User: What is the target, and where does the binder sit?

Model: It is a response regulator from Flavobacteriaceae, possibly a single domain. The site combines an acidic stretch, exposed hydrophobic side chains and a few basic residues. The structures and binding effects here are all computed, not observed.

User: The target sequence is MIEKNLNIALVDDDNDDRTLFELAISRIGIPSQLKMFKSGIELITYIRDPAIRRPDLLFLDLNMPNMDGLECLKEIKQDPGLRDITVIIYSTSCSEKDIEATFLEGANIYLNKPSDFNDLKKALKRILALDWQYQNSTLNRDNFLFRL

The starting minibinder is EEEVKRMIRRTLRKMAELRRAVAQVRADDSVTGEQKAEDVARIGQRLRDDPVELRELRRLLRLVRALNQ

Folding the sequences together gives this model.
Amino acid sequence: MIEKNLNIALVDDDNDDRTLFELAISRIGIPSQLKMFKSGIELITYIRDPAIRRPDLLFLDLNMPNMDGLECLKEIKQDPGLRDITVIIYSTSCSEKDIEATFLEGANIYLNKPSDFNDLKKALKRILALDWQYQNSTLNRDNFLFRL
Amino acid sequence: EEEVKRMIRRTLRKMAELRRAVAQVRADDSVTGEQKAEDVARIGQRLRDDPVELRELRRLLRLVRALNQ
């Protein structure tokens, strides 16, 4: 994606996680635009506006008040205008239940939130550098969980 | 009561992560001193806000315990 500026959305209700994510994105050297949302409702309201450029990549936290991440994922994937958005689950949860549920609902990668800032930068650099056309066409349960 | 305890533990873990992130930003030789100062300031604001939140959670825990007596 060197020739194209990635449009990235993050949905996460945690102020500390949003701050660290933004800093990591700004330091990995891949041209990108980042917009952050505190809730799934805020995101859904934004991306349903036909005047906006939709995200290339959406990082989606699972545990949020009012509309949790799984509900938000379902909303996105049920809408024919939105379901092609590449969704990266971005969660502290390691539970097989959450990984399986998000895979079945159409998320593209499951990323367990790194607790180390350098690991976060590494993970984001690798994810933003993926060939998403190829990655999405070969997605299966065995390559869904991201590993550093 | 248990929910409030979980929130306290989460806040303490985040504060530790933020302190480590400051150290990692300062140690990164690929970033200019001006960029380091900006990053440290952003993390520093969270480190100033988190203790306020922690103090309120501890106050809430004491209240919940008193109501359970």
């Amino acid at each position: 994606m060197i020739e194209k500026n990635l449009n990235i959305a993050l949905v996460d209700d945690d102020n500390d996680d949003r701050t660290l994510f933004e800093l990591a994105i700004s330091r990995i050297g891949i041209p990108s635009q980042l917009k952050m949302f505190k809730s799934g409702i805020e995101l859904i309201t934004y991306i349903r506006d036909p005047a906006i450029r939709r995200p290339d990549l959406l990082f989606l936290d699972l545990n949020m008040p009012n509309m949790d991440g799984l509900e938000c994922l379902k909303e996105i994937k049920q809408d024919p205008g939105l379901r092609d958005i590449t969704v990266i689950i971005y969660s502290t949860s390691c539970s097989e239940k959450d990984i399986e549920a998000t895979f079945l609902e159409g998320a593209n990668i499951y990323l367990n939130k790194p607790s180390d800032f350098n690991d976060l930068k590494k993970a984001l650099k690798r994810i933003l550098a993926l060939d998403w056309q190829y990655q999405n066409s070969t997605l299966n349960r065995d390559n869904f969980l991201f590993r550093l | 009561e248990e929910e409030v305890k979980r929130m306290i533990r989460r806040t303490l873990r985040k504060m530790a992560e933020l302190r480590r992130a400051v150290a990692q930003v300062r140690a990164d030789d690929s970033v200019t001193g001006e960029q380091k100062a900006e990053d440290v300031a952003r993390i520093g604001q969270r480190l100033r806000d988190d203790p306020v939140e922690l103090r309120e959670l501890r106050r809430l825990l004491r209240l919940v315990r008193a109501l359970n007596q």

Every replacement is in the binder, and the best design so far is the parent sequence. Take Arg20 to Asn with Asp50 to Arg. Arg20 grazes target Ser115, and Asp50 sits near the like-charged target Asp16. Is this variant worth pursuing?

Model: No, it is predicted to bind worse. Asn20 hydrogen-bonds to the target's Phe117 backbone and Arg50 forms salt bridges with target Asp14 and Asp16, but binder Lys14 stops packing on Asp16. The new bonds may not repay that disturbance.

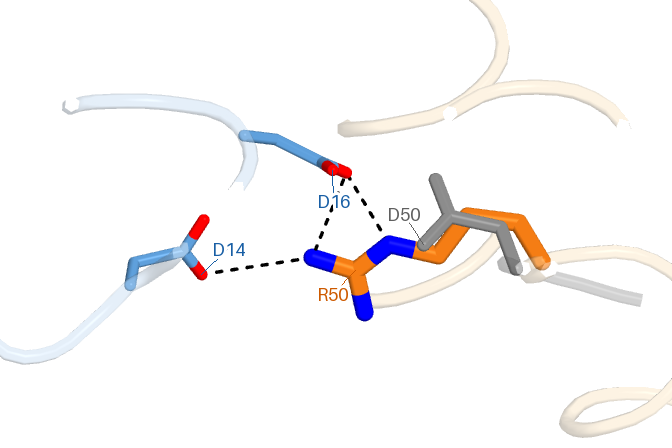
Asp50 to Arg near target Asp14 and Asp16, with the old side chain gray, the new orange and target residues blue. Here and below, any dashes link polar atoms that lie close in one sampled model; some don't hold up in repeat predictions, and the text doesn't count them.

User: My budget covers only improvements. Does Gln24 to Ile with Glu38 to Asp qualify? Gln24 hydrogen-bonds to target Asp116 and the backbone of Phe117 and Asn118; Glu38 brushes target Arg27.

Model: It doesn't; predicted binding goes down. Ile24 packs on target Phe117 but cannot make those hydrogen bonds, a plausible cost. Asp38 has no steady contact, and binder Asp28 trades target Lys121 for Arg27.

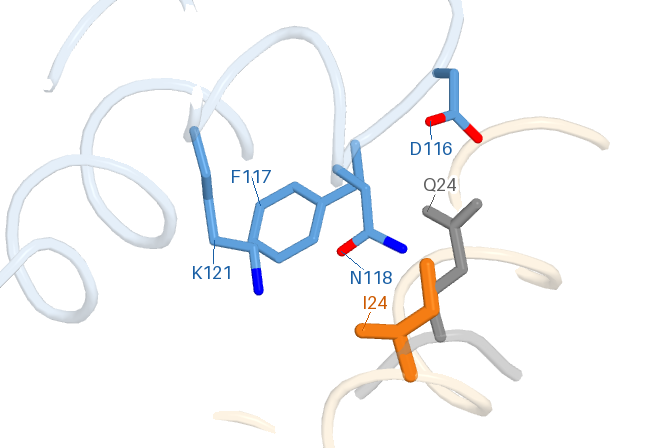
Gln24 to Ile, with target Asp116, Phe117, Asn118 and Lys121.

User: Does Glu38 to Lys alone, at that marginal contact with target Arg27, compromise recognition?

Model: No, predicted recognition is about the same. Lys38 makes no lasting contact, so this position apparently contributes little here.

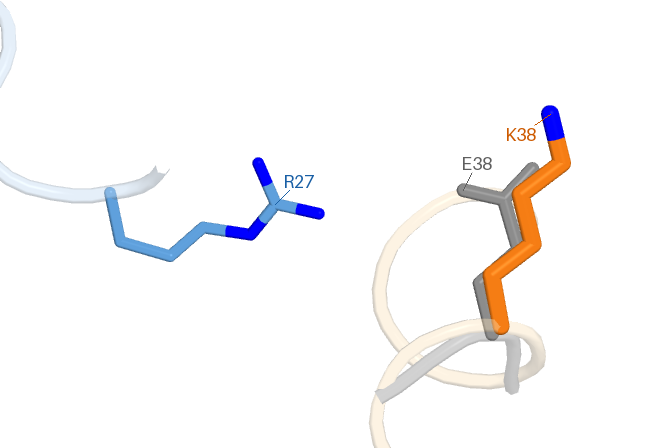
Glu38 to Lys, near target Arg27.

User: What's the verdict on Lys14 to Asn with Leu18 to Phe? Both old residues pack on target Asp16; Lys14 also pairs with target Asp17, and Leu18 touches target Leu20.

Model: Unfavorable: much weaker predicted binding, with no reliable pose. The lost salt bridge or the bulky ring could be responsible.

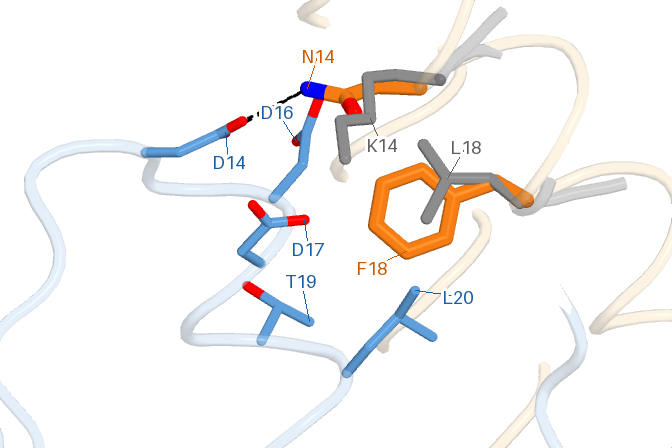
Lys14 to Asn and Leu18 to Phe, with target Asp14, Asp16, Asp17, Thr19 and Leu20.

User: Does binding get worse or better with Lys14 to Pro and Val31 to Leu? Loop residue Val31 only skims target Arg27.

Model: Much worse, most likely, and the placement becomes uncertain. Proline may disrupt the first helix, though its effect isn't isolated.

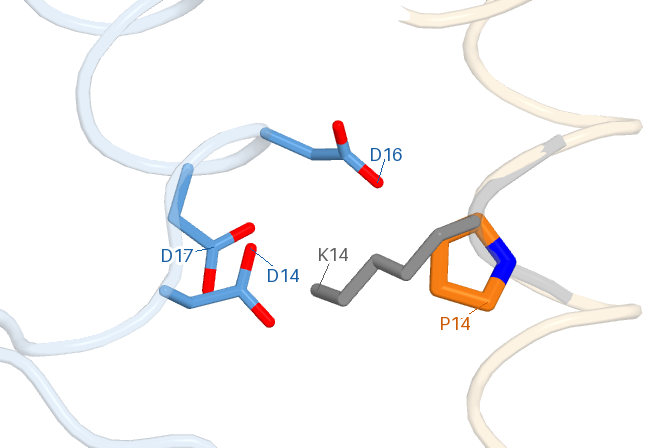
Lys14 to Pro, laid onto the parent's pose, with target Asp14, Asp16 and Asp17.

User: How does Lys14 to Glu with Gln35 to Leu rank? Gln35 rests against target Arg27.

Model: Far below the parent sequence in the predictions, again without a dependable pose. Glu14 would bring negative charge to the target's aspartates, so repulsion is plausible.

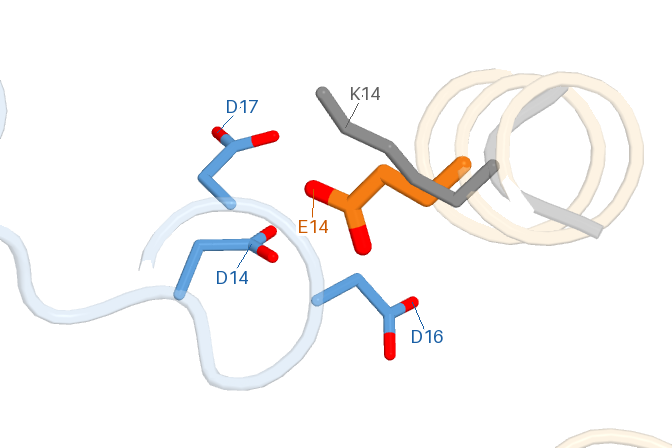
Lys14 to Glu, overlaid on the parent's pose, with target Asp14, Asp16 and Asp17.

User: Is Glu17 to Asp with Gln24 to Asn worth pursuing? Glu17 packs on target Ser115, close to the like-charged target Asp17, and Gln24 bonds to the target's Asp116 region.

Model: No, it is expected to bind far worse, and no convincing pose emerges. Both side chains shorten and may miss their partners, while the unfavorable charge remains.

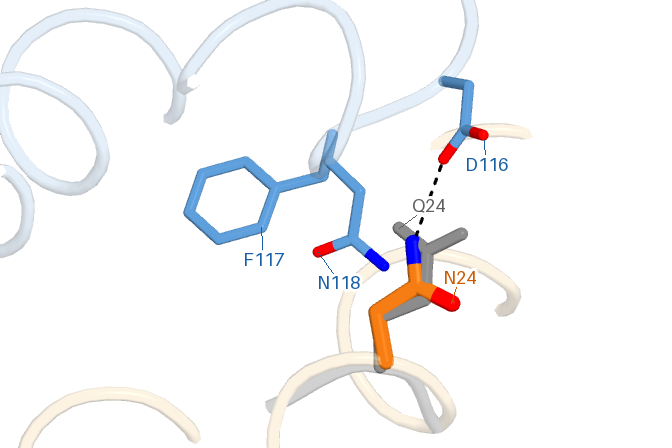
Gln24 to Asn, with target Asp116, Phe117 and Asn118.

User: Does Glu17 to Gln with Ile43 to Leu earn my budget? Ile43, on the second helix, touches target Leu23.

Model: It qualifies; predicted binding goes up, making this the parent sequence. Gln17 packs on target Leu20 and Ser115 and hydrogen-bonds to the Ser115 backbone, while Leu43 keeps the Leu23 contact. Removing charge while keeping reach may help, though either replacement could contribute.

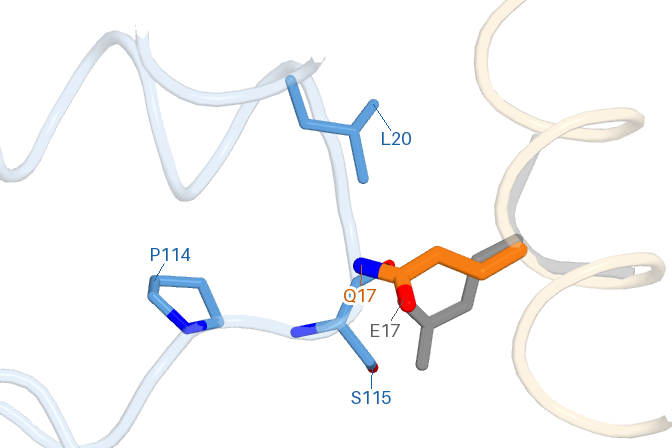
Glu17 to Gln, with target Leu20, Pro114 and Ser115.

User: Does Lys14 to Asn with Gln24 to Val compromise recognition? The old residues hold target Asp17 and the Asp116 region, respectively.

Model: No, modelled recognition is essentially unaffected, so the parent stays. Asn14 hydrogen-bonds to target Asp14 and Asp16, and Val24 packs on target Phe117 and Asn118. Binder Arg10 and Arg13 gain salt bridges with target Asp13 and Asp17, perhaps offsetting lost bonds, including the bridge to target Lys121. Neither old residue seems indispensable in this parent.

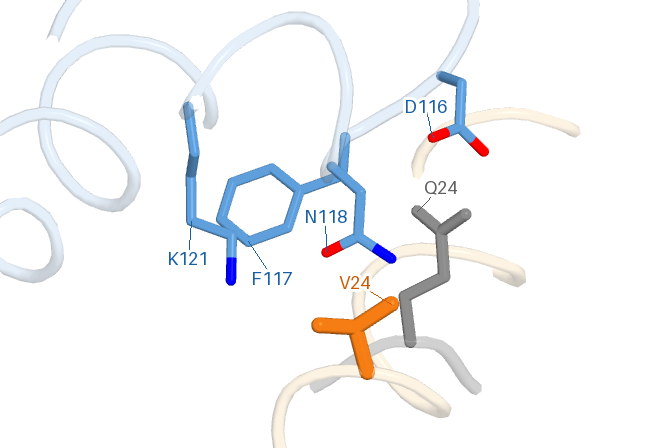
Gln24 to Val, with target Asp116, Phe117, Asn118 and Lys121.

User: What's the verdict on Lys14 to Met with Gly44 to Gln? Lys14 lies against target Asp16 and Asp17; Gly44 has no steady partner.

Model: Favorable: stronger predicted binding, and both carry forward. Met14 packs on both aspartates, while Gln44 stays off the target. Binder Arg10 gains a salt bridge with target Asp13, and binder Arg20 takes over Gln17's bond to the target's Ser115 backbone. Packing may serve position 14 as well as charge does, but Gln44 could also help by steadying its helix.

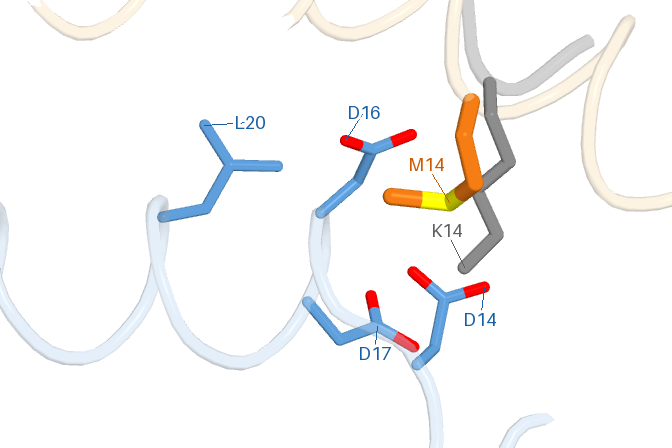
Lys14 to Met, with target Asp14, Asp16, Asp17 and Leu20.

User: Worse or better with Leu18 to Met and Asp50 to Arg? Leu18 packs on target Asp16 and Leu20, and Asp50 still neighbors that aspartate.

Model: Much worse, most likely. Met18 keeps the same partners and Arg50 bridges to target Asp14 and Asp16, so the contacts don't explain the drop.

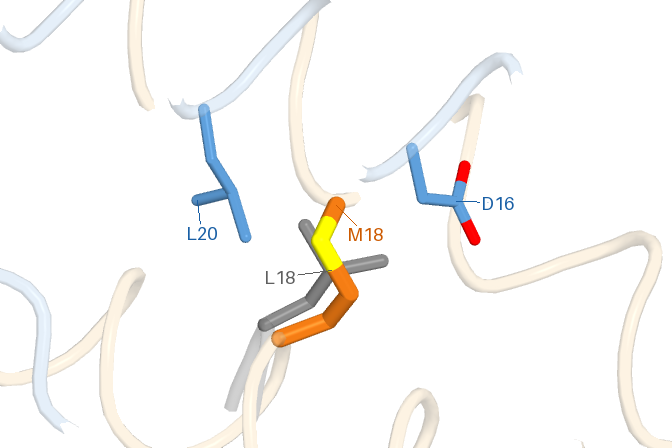
Leu18 to Met, with target Asp16 and Leu20.

User: Where does Arg20 to Lys with Asp28 to Gly rank? Arg20 bonds to the target's Ser115 backbone, and loop residue Asp28 pairs with target Lys121.

Model: Level with the parent sequence, as computed, so it isn't kept. Lys20 forms a salt bridge with target Asp116, Gly28 has no steady contact, and binder Gln24 loses its bond to target Asn118. Gains and losses may cancel.

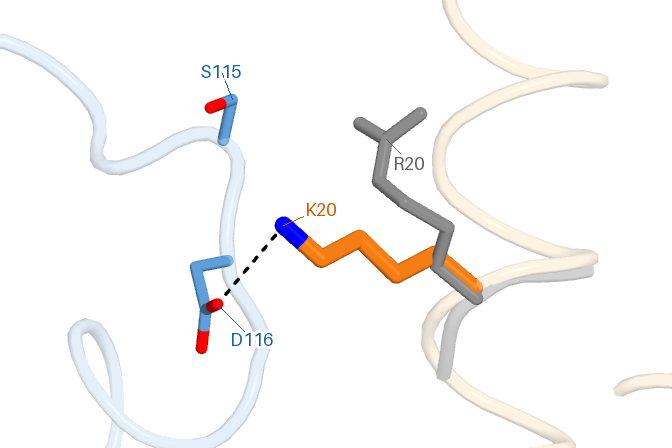
Arg20 to Lys, with target Ser115 and Asp116.

User: Is Glu3 to Asp worth pursuing? Glu3 hardly reaches target Pro65.

Model: Not for binding; the prediction is about unchanged. Asp3 holds no contact, and there was probably little to lose.

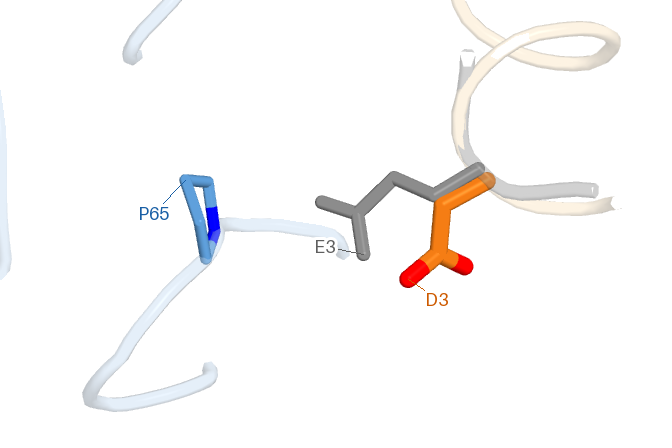
Glu3 to Asp, near target Pro65.

User: Does Arg46 to Val with Asp50 to His make my budget? Arg46 packs on target Asn15 and Thr19 and pairs with target Asp16, which Asp50 adjoins.

Model: It doesn't; expected binding falls. Val46 packs on target Asp16 and Thr19, and His50 hydrogen-bonds to Asp16. However, Arg46's salt bridge is gone and binder Arg10 and Met14 lose contacts, which may loosen the hold on the acidic stretch.

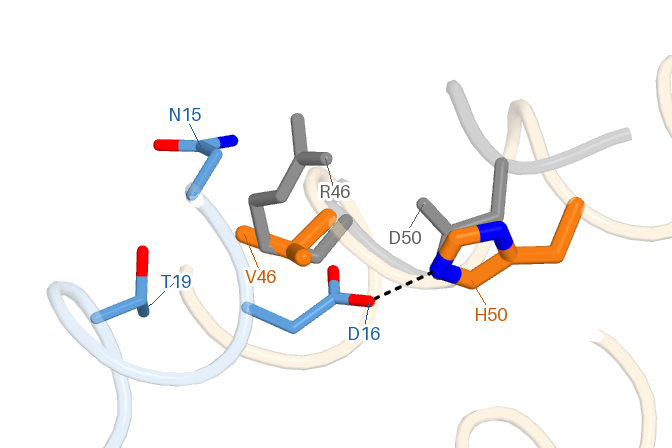
Arg46 to Val and Asp50 to His, with target Asn15, Asp16 and Thr19.

User: Does Leu18 to Val with Arg46 to Ile compromise recognition? Both old residues contact target Asp16, and Leu18 also meets target Leu20.

Model: Yes, predicted recognition suffers. Val18 scarcely reaches target Leu20, and Ile46 packs on target Asp16 and Thr19 without a salt bridge. Lost reach and lost charge could both matter.

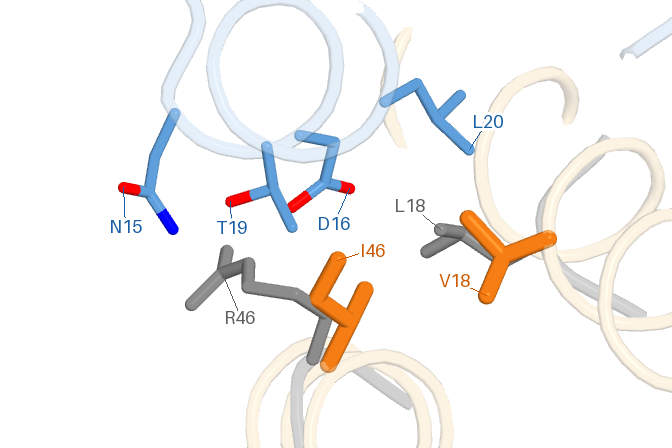
Arg46 to Ile and Leu18 to Val, with target Asn15, Asp16, Thr19 and Leu20.

User: What's the verdict on Leu18 to Lys with Gln24 to Leu? They change the packing on target Leu20 and the hydrogen bonds around target Asp116.

Model: Unfavorable: far weaker predicted binding, with no trustworthy pose. A charge may be unwelcome against Leu20, and Leu24 lacks a polar tip.

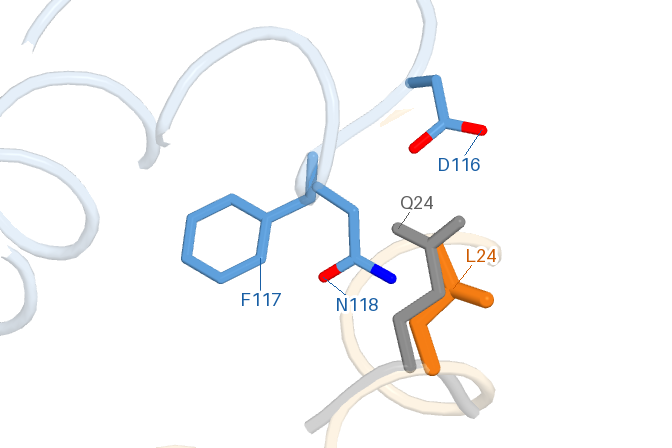
Gln24 to Leu, superimposed on the parent's pose, with target Asp116, Phe117 and Asn118.

User: Is binding worse or better with Val31 to Leu alone? Val31 just grazes target Arg27.

Model: Better, most likely, and it is kept. Leu31 packs on target Arg27, and binder Glu38 gains a salt bridge with it. The longer side chain probably reaches the arginine's nonpolar stem, which suggests proline caused the earlier paired loss.

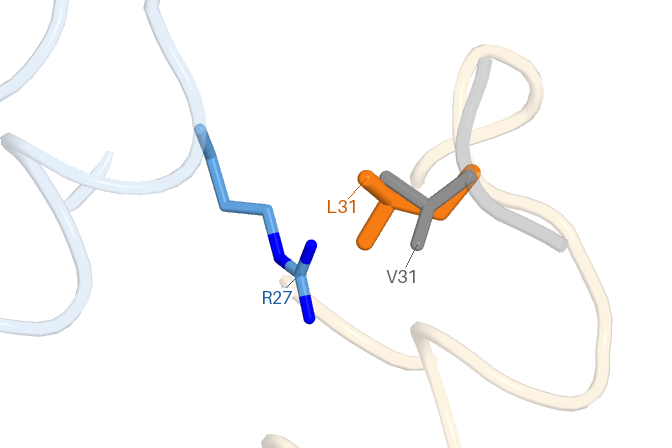
Val31 to Leu, with target Arg27.

User: Which design is best overall?

Model: That last variant, predicted to bind far better than the start, with a confidently modelled interface. It carries Met14, Gln17, Leu31, Leu43 and Gln44: EEEVKRMIRRTLRMMAQLRRAVAQVRADDSLTGEQKAEDVARLQQRLRDDPVELRELRRLLRLVRALNQ

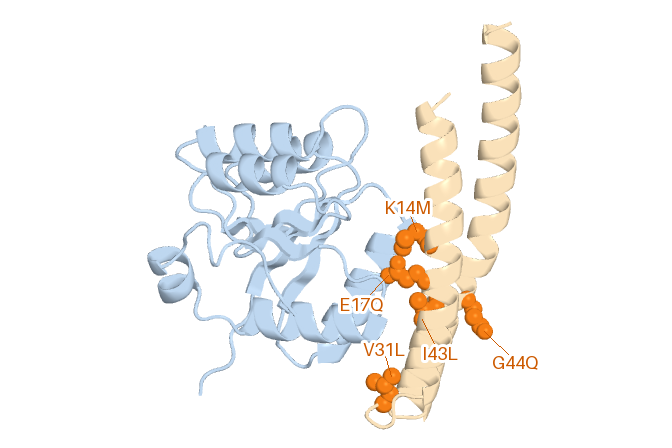
The final complex, target pale blue and binder pale orange, with side chains differing from the start as orange spheres.

User: What does this target want from a binder?

Model: At the target's acidic stretch, the predictions favor binder Arg10 and Arg46 for salt bridges, Met14 for packing and neutral Gln17. The target's Leu20, Phe117 and Leu23 suit nonpolar partners: Leu18, Ala21 with Val25, and Leu43, respectively. Binder Gln24 supplies hydrogen bonds around target Asp116, although valine is tolerated in one pairing. Binder Leu31, Gln35, Glu38 and Asp39 surround target Arg27, and binder Arg42 pairs with target Glu22.

The predictions discourage proline or glutamate at binder position 14, shortening both 17 and 24, and replacing Leu18, Arg46 or Asp50, despite Asp50's like-charged neighbor. These warnings all come from paired replacements, so individual blame remains uncertain.